# Side-chain swaps in a nanobody against a Pedobacter response regulator

The target, a response regulator from Pedobacter: MRKEIFLIDDDEYSLFINREIIAEHTDLPIKCFNSGIRGLEYLQSEQSVEQVLLFLDLNMPQMNGWEVLEAISSLDTKTGIQVYILSSSVDIKDQLRAQDHNLVKEYILKPLESEVAKNILT

The starting nanobody, numbered sequentially along its chain: QVQLQESGGGLVQPGGSLRLSCAASGRISSNPAFSWFRQAPGKEREFVAVARFSGGSTFYADSVQGRFTVSRDDAKNTVYLQMNSLKPEDTAVYYCAIAIEDSRGVLDFYWGQGTQVTVSA

Predicted structure:
């Protein structure tokens, strides 16, 4: 089974940090995108990946994380996508919305702790 | 395709200063971001600083805030780390990293080989 990890976050500093933390706990390929549009274009064009664990930021310009989630729900793909929201938002409405979304496995508050990544990836 | 060469590491006494350089060469066609990480013996690699490209902000780990300064020379694709008021706990191998977007929108990460910084009396 081909399984990969995707990170979507418009902030390159977040991508540097979170990629390194995740890489310490897995040998799976990790792909990073600095926009939701980039990540979606890749998912639409790449059909060889069977499962994706997606770490998704909410607050992004042009296409926010909620818009990415809606677009993912509409993709015509065989790829199984599991989403981990990774956000700085402490708004209870965001957390409740994530809890009710069938693709979302967990709402993780930034910063991503190494122990949290370990628990998800092992 | 991209090669990173770190320099400027060495042995320094507590309270001293060092300046690290990281020169990127090869195919750098997008607006890259540069970062510094470090790894002390027996510990996980930790973030130190990032310089976002083209007028982006810089960020620093709390442990180095106010003591370290990251800067970049875009004409030379080079990032620098000025380290002042060095402490023994700053002893580590320092790694430069660059993030570059490929034609499919995936960010490719490249790491240098590291340069040793030792802060000891």
């Amino acid at each position: 089974m081909r399984k990969e990890i995707f990170l979507i976050d418009d902030d390159e500093y977040s991508l540097f940090i979170n990629r390194e933390i995740i890489a310490e706990h897995t040998d799976l390929p990790i792909k990073c995108f600095n926009s939701g549009i980039r990540g979606l274009e890749y998912l639409q064009s790449e059909q060889s990946v069977e499962q994706v664990l997606l770490f998704l930021d909410l607050n992004m310009p042009q296409m926010n994380g909620w818009e990415v989630l809606e677009a993912i729900s509409s993709l015509d793909t065989k790829t199984g996508i599991q989403v981990y929201i990774l956000s700085s938002s402490v708004d209870i409405k965001d957390q409740l919305r994530a809890q009710d979304h069938n693709l979302v496995k967990e709402y993780i508050l930034k910063p991503l702790e190494s122990e949290v990544a370990k628990n998800i990836l092992t | 395709q991209v090669q990173l060469q770190e320099s400027g590491g060495g042995l320094v006494q507590p309270g001293g200063s060092l300046r690290l350089s990281c020169a990127a060469s090869g195919r750098i066609s997008s607006n890259p971001a540069f970062s510094w990480f470090r790894q002390a013996p027996g510990k996980e690699r930790e973030f130190v600083a990032v310089a976002r490209f083209s007028g982006g902000s810089t960020f620093y780990a709390d442990s180095v805030q106010g003591r370290f300064t990251v800067s970049r020379d875009d004409a030379k694709n080079t990032v620098y780390l000025q380290m002042n008021s060095l402490k023994p706990e700053d002893t580590a191998v320092y790694y430069c990293a660059i993030a570059i977007e490929d034609s499919r929108g995936v960010l490719d990460f490249y790491w240098g080989q590291g340069t040793q910084v030792t802060v000891s009396a």

Every structure and binding effect here is predicted from computer-built interfaces, not measured.

## V50I+G105K

Q: The binder's V50, in CDR2, rests on target Y13 and F16, while G105, in CDR3, grazes target C32, F33 and R38. Would V50I+G105K help or hurt?

A: Neither, in the prediction, so the start remains our baseline. I50 also reaches target E12, and K105 lies against target R38. Repulsion between those two positive charges may offset the added packing.

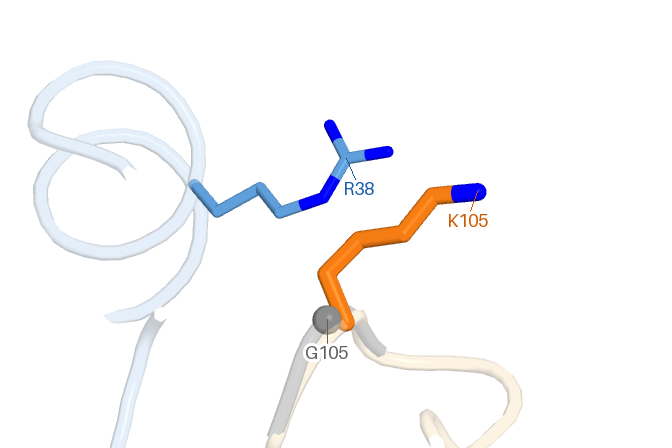
G105K beside target R38, with the old side chain gray, the new one orange and target residues blue. Dashes in these pictures mark polar contacts in a single prediction; only those that persist from model to model count as bonds in the text.

## S35E+R52Y+F59V

Q: The binder's S35 touches target F16, R52 forms a salt bridge with target D11, and F59 leans on target Y13. Can we order S35E+R52Y+F59V without worrying about binding?

A: Yes, predicted binding holds steady, and the baseline stays. Y52 and V59 have no lasting contact, and E35 keeps F16 but nears the like-charged target E12. Binder A33 leaves E12, while W111 gains F16. The contacts don't explain why this costs so little.

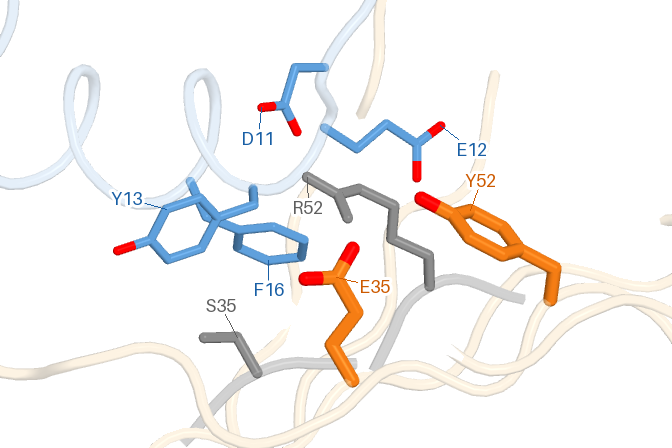
S35E and R52Y with target D11, E12, Y13 and F16.

## I98W+A99W+L107Y

Q: In CDR3, I98 brushes target F16, A99 sits against it, and L107 shares a backbone hydrogen bond with target C32. Is I98W+A99W+L107Y a good idea?

A: A bad idea: predicted binding drops sharply, and the mutant has no reliable docking position. Three large rings may overcrowd the loop, though we cannot single one out.

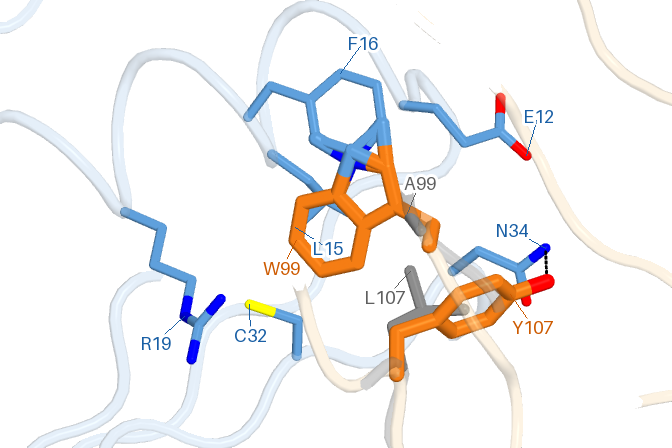
L107Y and A99W with target L15, F16, C32 and N34.

## R52V+R104L

Q: Binder R52 pairs with target D11. Binder R104 lies on target Y42, hydrogen-bonds to S45 and pairs with E46. How would R52V+R104L change the interaction?

A: It likely wouldn't, and we keep the baseline. V52 meets target E12, L104 retains Y42, and binder F109 loses target L15. Both salt bridges seem dispensable here, perhaps because exposed charges are nearly as content in water.

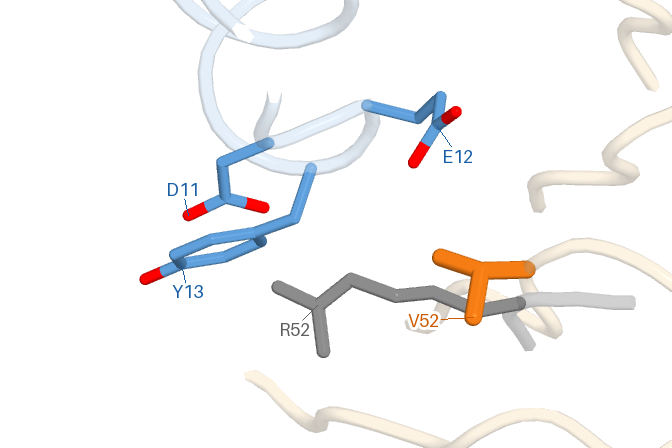
R52V with target D11, E12 and Y13.

## A33I+F53S

Q: The binder's A33, in CDR1, touches target E12, and F53, in CDR2, has no regular partner. Does A33I+F53S improve on the baseline?

A: Yes, predicted binding improves, and this mutant becomes the baseline. I33 still touches E12, and S53 has no regular partner either. The contacts offer little explanation, though shedding an idle, bulky ring may help.

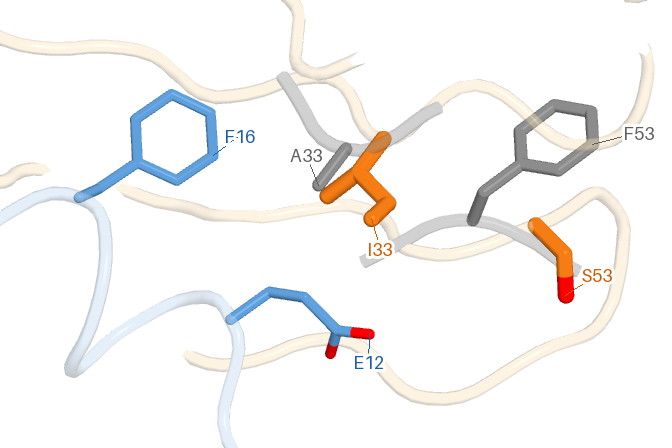
A33I and F53S with target E12 and F16.

## F34W+R52Y

Q: Binder F34 makes no lasting target contact, while R52 now bridges to both target D11 and E12. Would F34W+R52Y help or hurt?

A: Help, and greatly, by the prediction, so both swaps carry forward. Y52 hydrogen-bonds to D11 and lies against E12, and binder S53 gains a backbone hydrogen bond to E12, although F109 loses target L15. W34 stays off the target but might steady the loops from within. R52Y brought no gain in its earlier company, so its value probably depends on its neighbors.

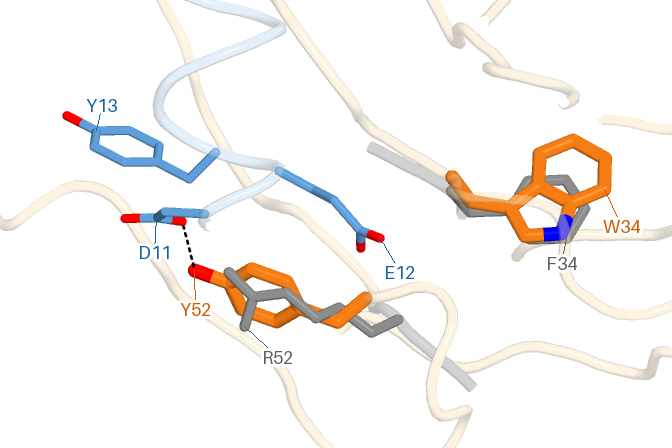
R52Y and F34W with target D11, E12 and Y13.

## I33A+A99M+D108N

Q: Binder I33 touches target E12 and F16, A99 touches only F16, and D108 has no steady partner. Can we order I33A+A99M+D108N without worry?

A: Yes, binding is expected to improve, and we adopt all three. The restored A33 keeps E12, while M99 spans target E12, L15 and F16. Binder R45 gains a salt bridge to target E20, V50 gains F16, and L107 gains target F33. Flexible methionine plausibly fills space that alanine leaves empty and rigid tryptophan might overfill, but its share is not isolated.

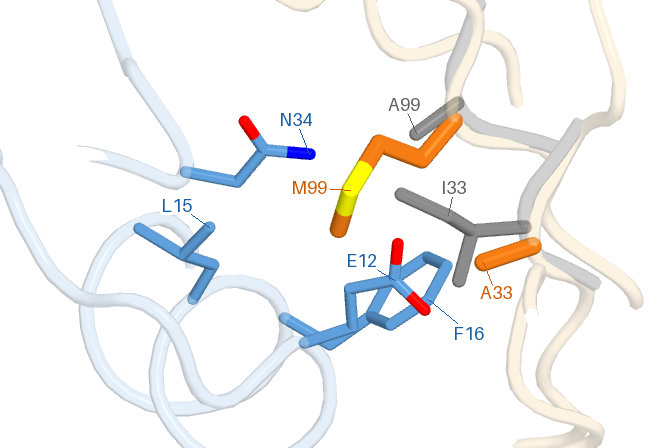
I33A and A99M with target E12, L15 and F16.

## S53F+M99A

Q: Binder S53 hydrogen-bonds to target E12, and M99 covers E12, L15 and F16. Is S53F+M99A a good idea or a bad one?

A: A bad one, with a steep fall in predicted affinity. F53 touches E12 without hydrogen bonding, and A99 retains only F16. Binder Y52 adds packing on target D11 and Y13, but L107 loses target F33. Both the lost bonds and the emptied space probably matter.

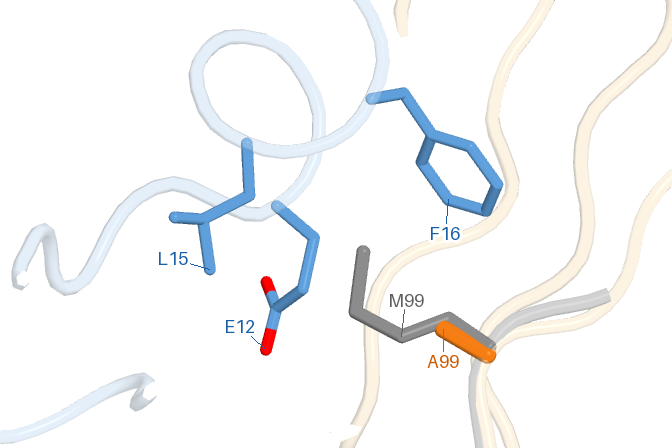
M99A with target E12, L15 and F16.

## Y52F+V106P

Q: Binder Y52 hydrogen-bonds to target D11, and V106 nestles among target K31, F33 and Y42. How would Y52F+V106P change the interaction?

A: It is predicted to weaken it greatly. F52 lacks the hydroxyl that bonds to D11. P106 keeps valine's partners, yet the nanobody shifts: its R104 loses target Y42 and E46, and its F109 loses L15. Proline may distort CDR3, though the missing hydroxyl could also be responsible.

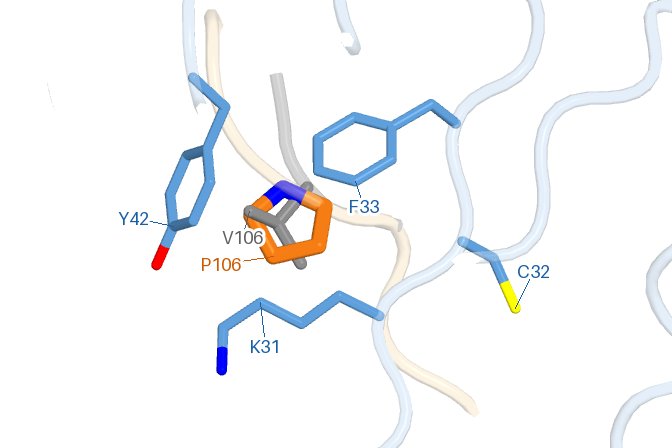
V106P with target K31, C32, F33 and Y42.

## E101W+F109E

Q: In CDR3, E101 pairs with target R38, and F109 sits among target L15, F16, R19 and C32. Does E101W+F109E bind better than the baseline?

A: No, predicted binding declines severely, and no trustworthy complex emerges. One swap removes a salt bridge, and the other puts a charge where a ring covered largely nonpolar surface. Either could be costly.

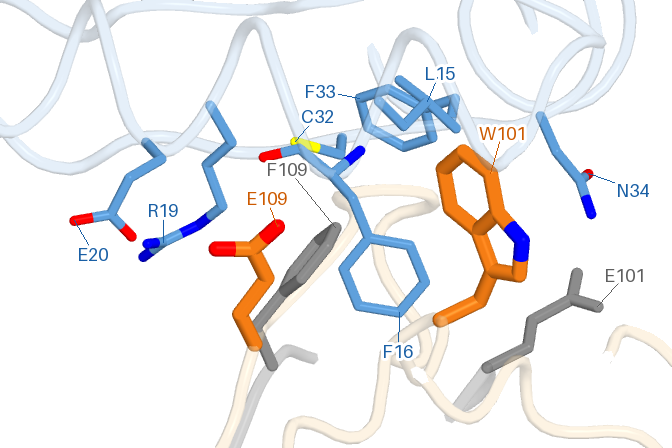
E101W and F109E laid onto the baseline's pose, with target L15, F16, R19 and C32.

## S35R+G105N

Q: Binder S35 touches target F16, and G105 skims target C32, F33 and R38. Would S35R+G105N help or hurt?

A: Hurt, badly, in the model. R35 does form a salt bridge with target E12, and N105 hydrogen-bonds to target E41 and the backbone of R38. Binder E101 and W111 add packing too. But binder A33, F47 and V50 lose target E12, I17 and F16, respectively. The long arginine may disturb packing worth more than the new bonds.

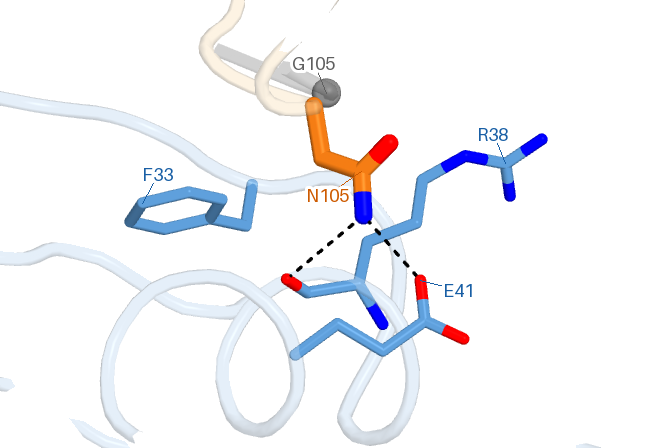
G105N with target F33, R38 and E41.

## R104H+G105V+L107V

Q: Binder R104 holds target Y42 and E46, G105 only skims the surface, and L107 lies along target C32, F33 and N34. Can we safely order R104H+G105V+L107V?

A: No, binding likely drops a long way. H104 loses its hold, V105 meets target R38 and Y42, and V107 keeps the backbone bond to C32 but loses F33. Since an earlier mutant tolerated losing the E46 bridge, altered packing along the loop seems the likelier cause.

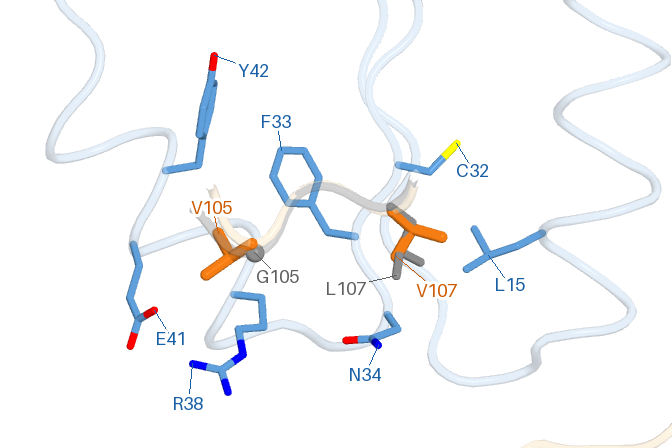
L107V and G105V with target C32, F33, N34, R38 and Y42.

## S35M+I98P+L107R

Q: Binder S35 touches target F16, I98 just brushes it, and L107 lines the target strand at C32. Good idea or bad: S35M+I98P+L107R?

A: Bad, as computed binding plunges and the mutant finds no dependable placement. Proline could kink the base of CDR3, methionine could crowd F16, and arginine brings positive charge toward target R38. These possibilities cannot be separated.

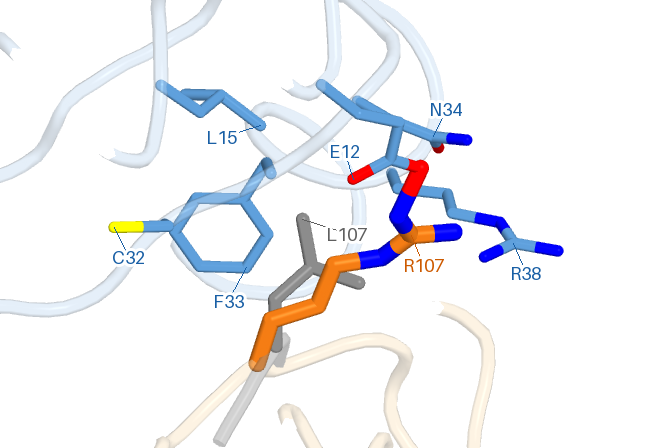
L107R with target C32, F33, N34 and R38.

## A33G+L107A

Q: Binder A33 rests on target E12, and L107 on target C32, F33 and N34. How would A33G+L107A change the interaction?

A: It is expected to weaken it substantially. G33 scarcely reaches E12, and A107 keeps only C32, backbone bond included. Binder M99 trades target L15 for N34, and E101 adds packing on R38, but binder R45 loses its bridge to target E20. Trimming both side chains probably loosens the fit.

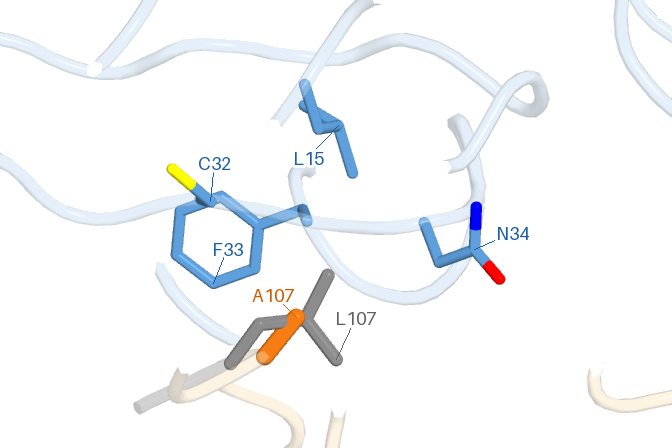
L107A with target L15, C32, F33 and N34.

## S53A+L107V

Q: Binder S53 hydrogen-bonds to target E12, and L107 meets target C32, F33 and N34. Does S53A+L107V improve on the baseline?

A: No, predicted binding falls far below it. A53 forms no hydrogen bonds with E12, and the bridge from binder R45 to target E20 disappears. V107 keeps all of leucine's partners, which points toward the lost serine hydroxyl, although valine may also fit less snugly.

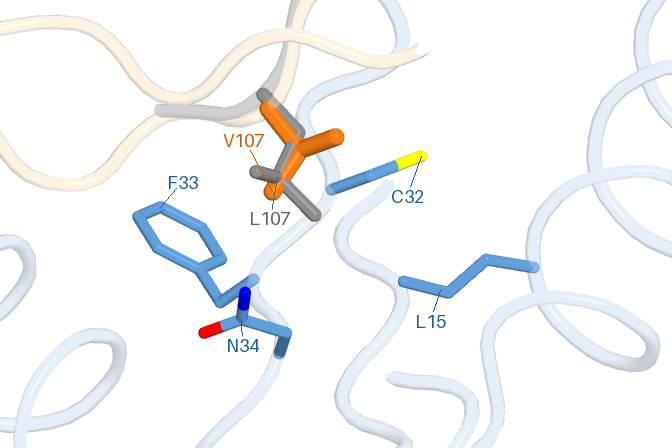
L107V with target L15, C32, F33 and N34.

## F59L+I98N

Q: Binder F59 leans on target Y13, and I98 grazes target F16. Would F59L+I98N help or hurt?

A: Hurt considerably, the model predicts. L59 hardly reaches Y13, and N98 still grazes F16. Binder R45 loses target E20, V50 loses F16, and S53 loses its backbone bond to E12. An earlier mutant tolerated F59V, so the polar asparagine may be unsettling the fold, though the baseline has changed since then.

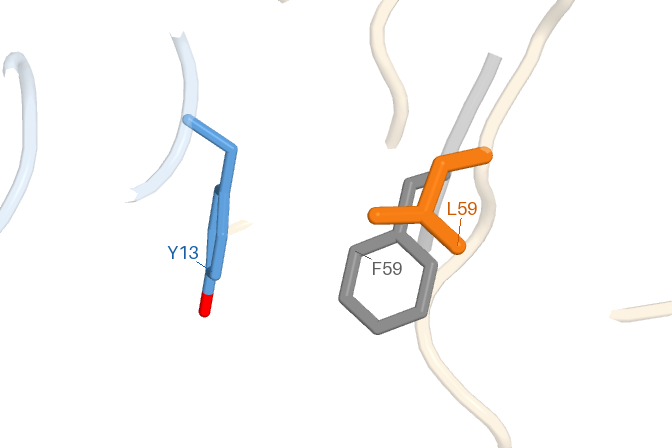
F59L beside target Y13.

## What this target wants

The best design comes from the I33A+A99M+D108N step and differs from the start by F34W+R52Y+F53S+A99M+D108N. Its interface is modelled with confidence, and its predicted binding is far better than the start's.

Its sequence: QVQLQESGGGLVQPGGSLRLSCAASGRISSNPAWSWFRQAPGKEREFVAVAYSSGGSTFYADSVQGRFTVSRDDAKNTVYLQMNSLKPEDTAVYYCAIMIEDSRGVLNFYWGQGTQVTVSA

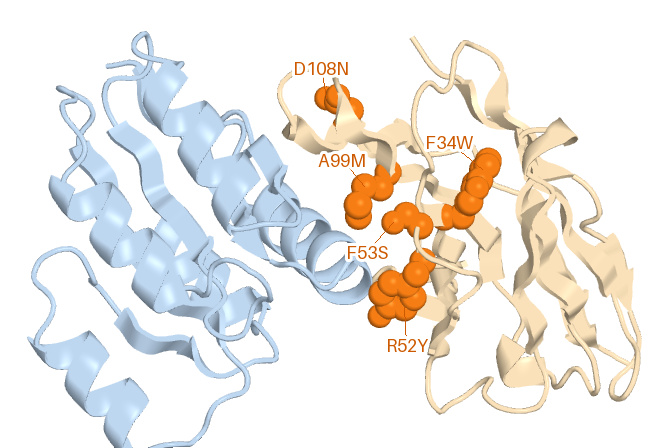
The final complex, with the target pale blue, the binder pale orange and side chains that differ from the start as orange spheres.

The predictions favor nonpolar cover for the target helix bearing Y13, L15, F16 and I17. Binder F37, F47, V50, F59 and F109 supply it, along with a flexible methionine at 99 and small residues at 35 and 97. Beside that patch, target D11 and E12 seem to suit hydroxyl-bearing side chains: tyrosine at binder position 52 and serine at 53, in a design that also carries W34.

Along the target strand from K31 to F33, the models favor binder V106 and L107, with the latter's backbone bonded to C32. Salt bridges from binder R45, E101 and R104 to target E20, R38 and E46 round out the interface, though the last appears expendable.

Because swaps always come in groups, the warnings are tentative. The predictions argue against prolines or clustered large rings in CDR3, charge at binder position 109, shortening L107 or M99, removing the hydroxyls at 52 and 53, and adding polar bonds at the expense of packing around target F16.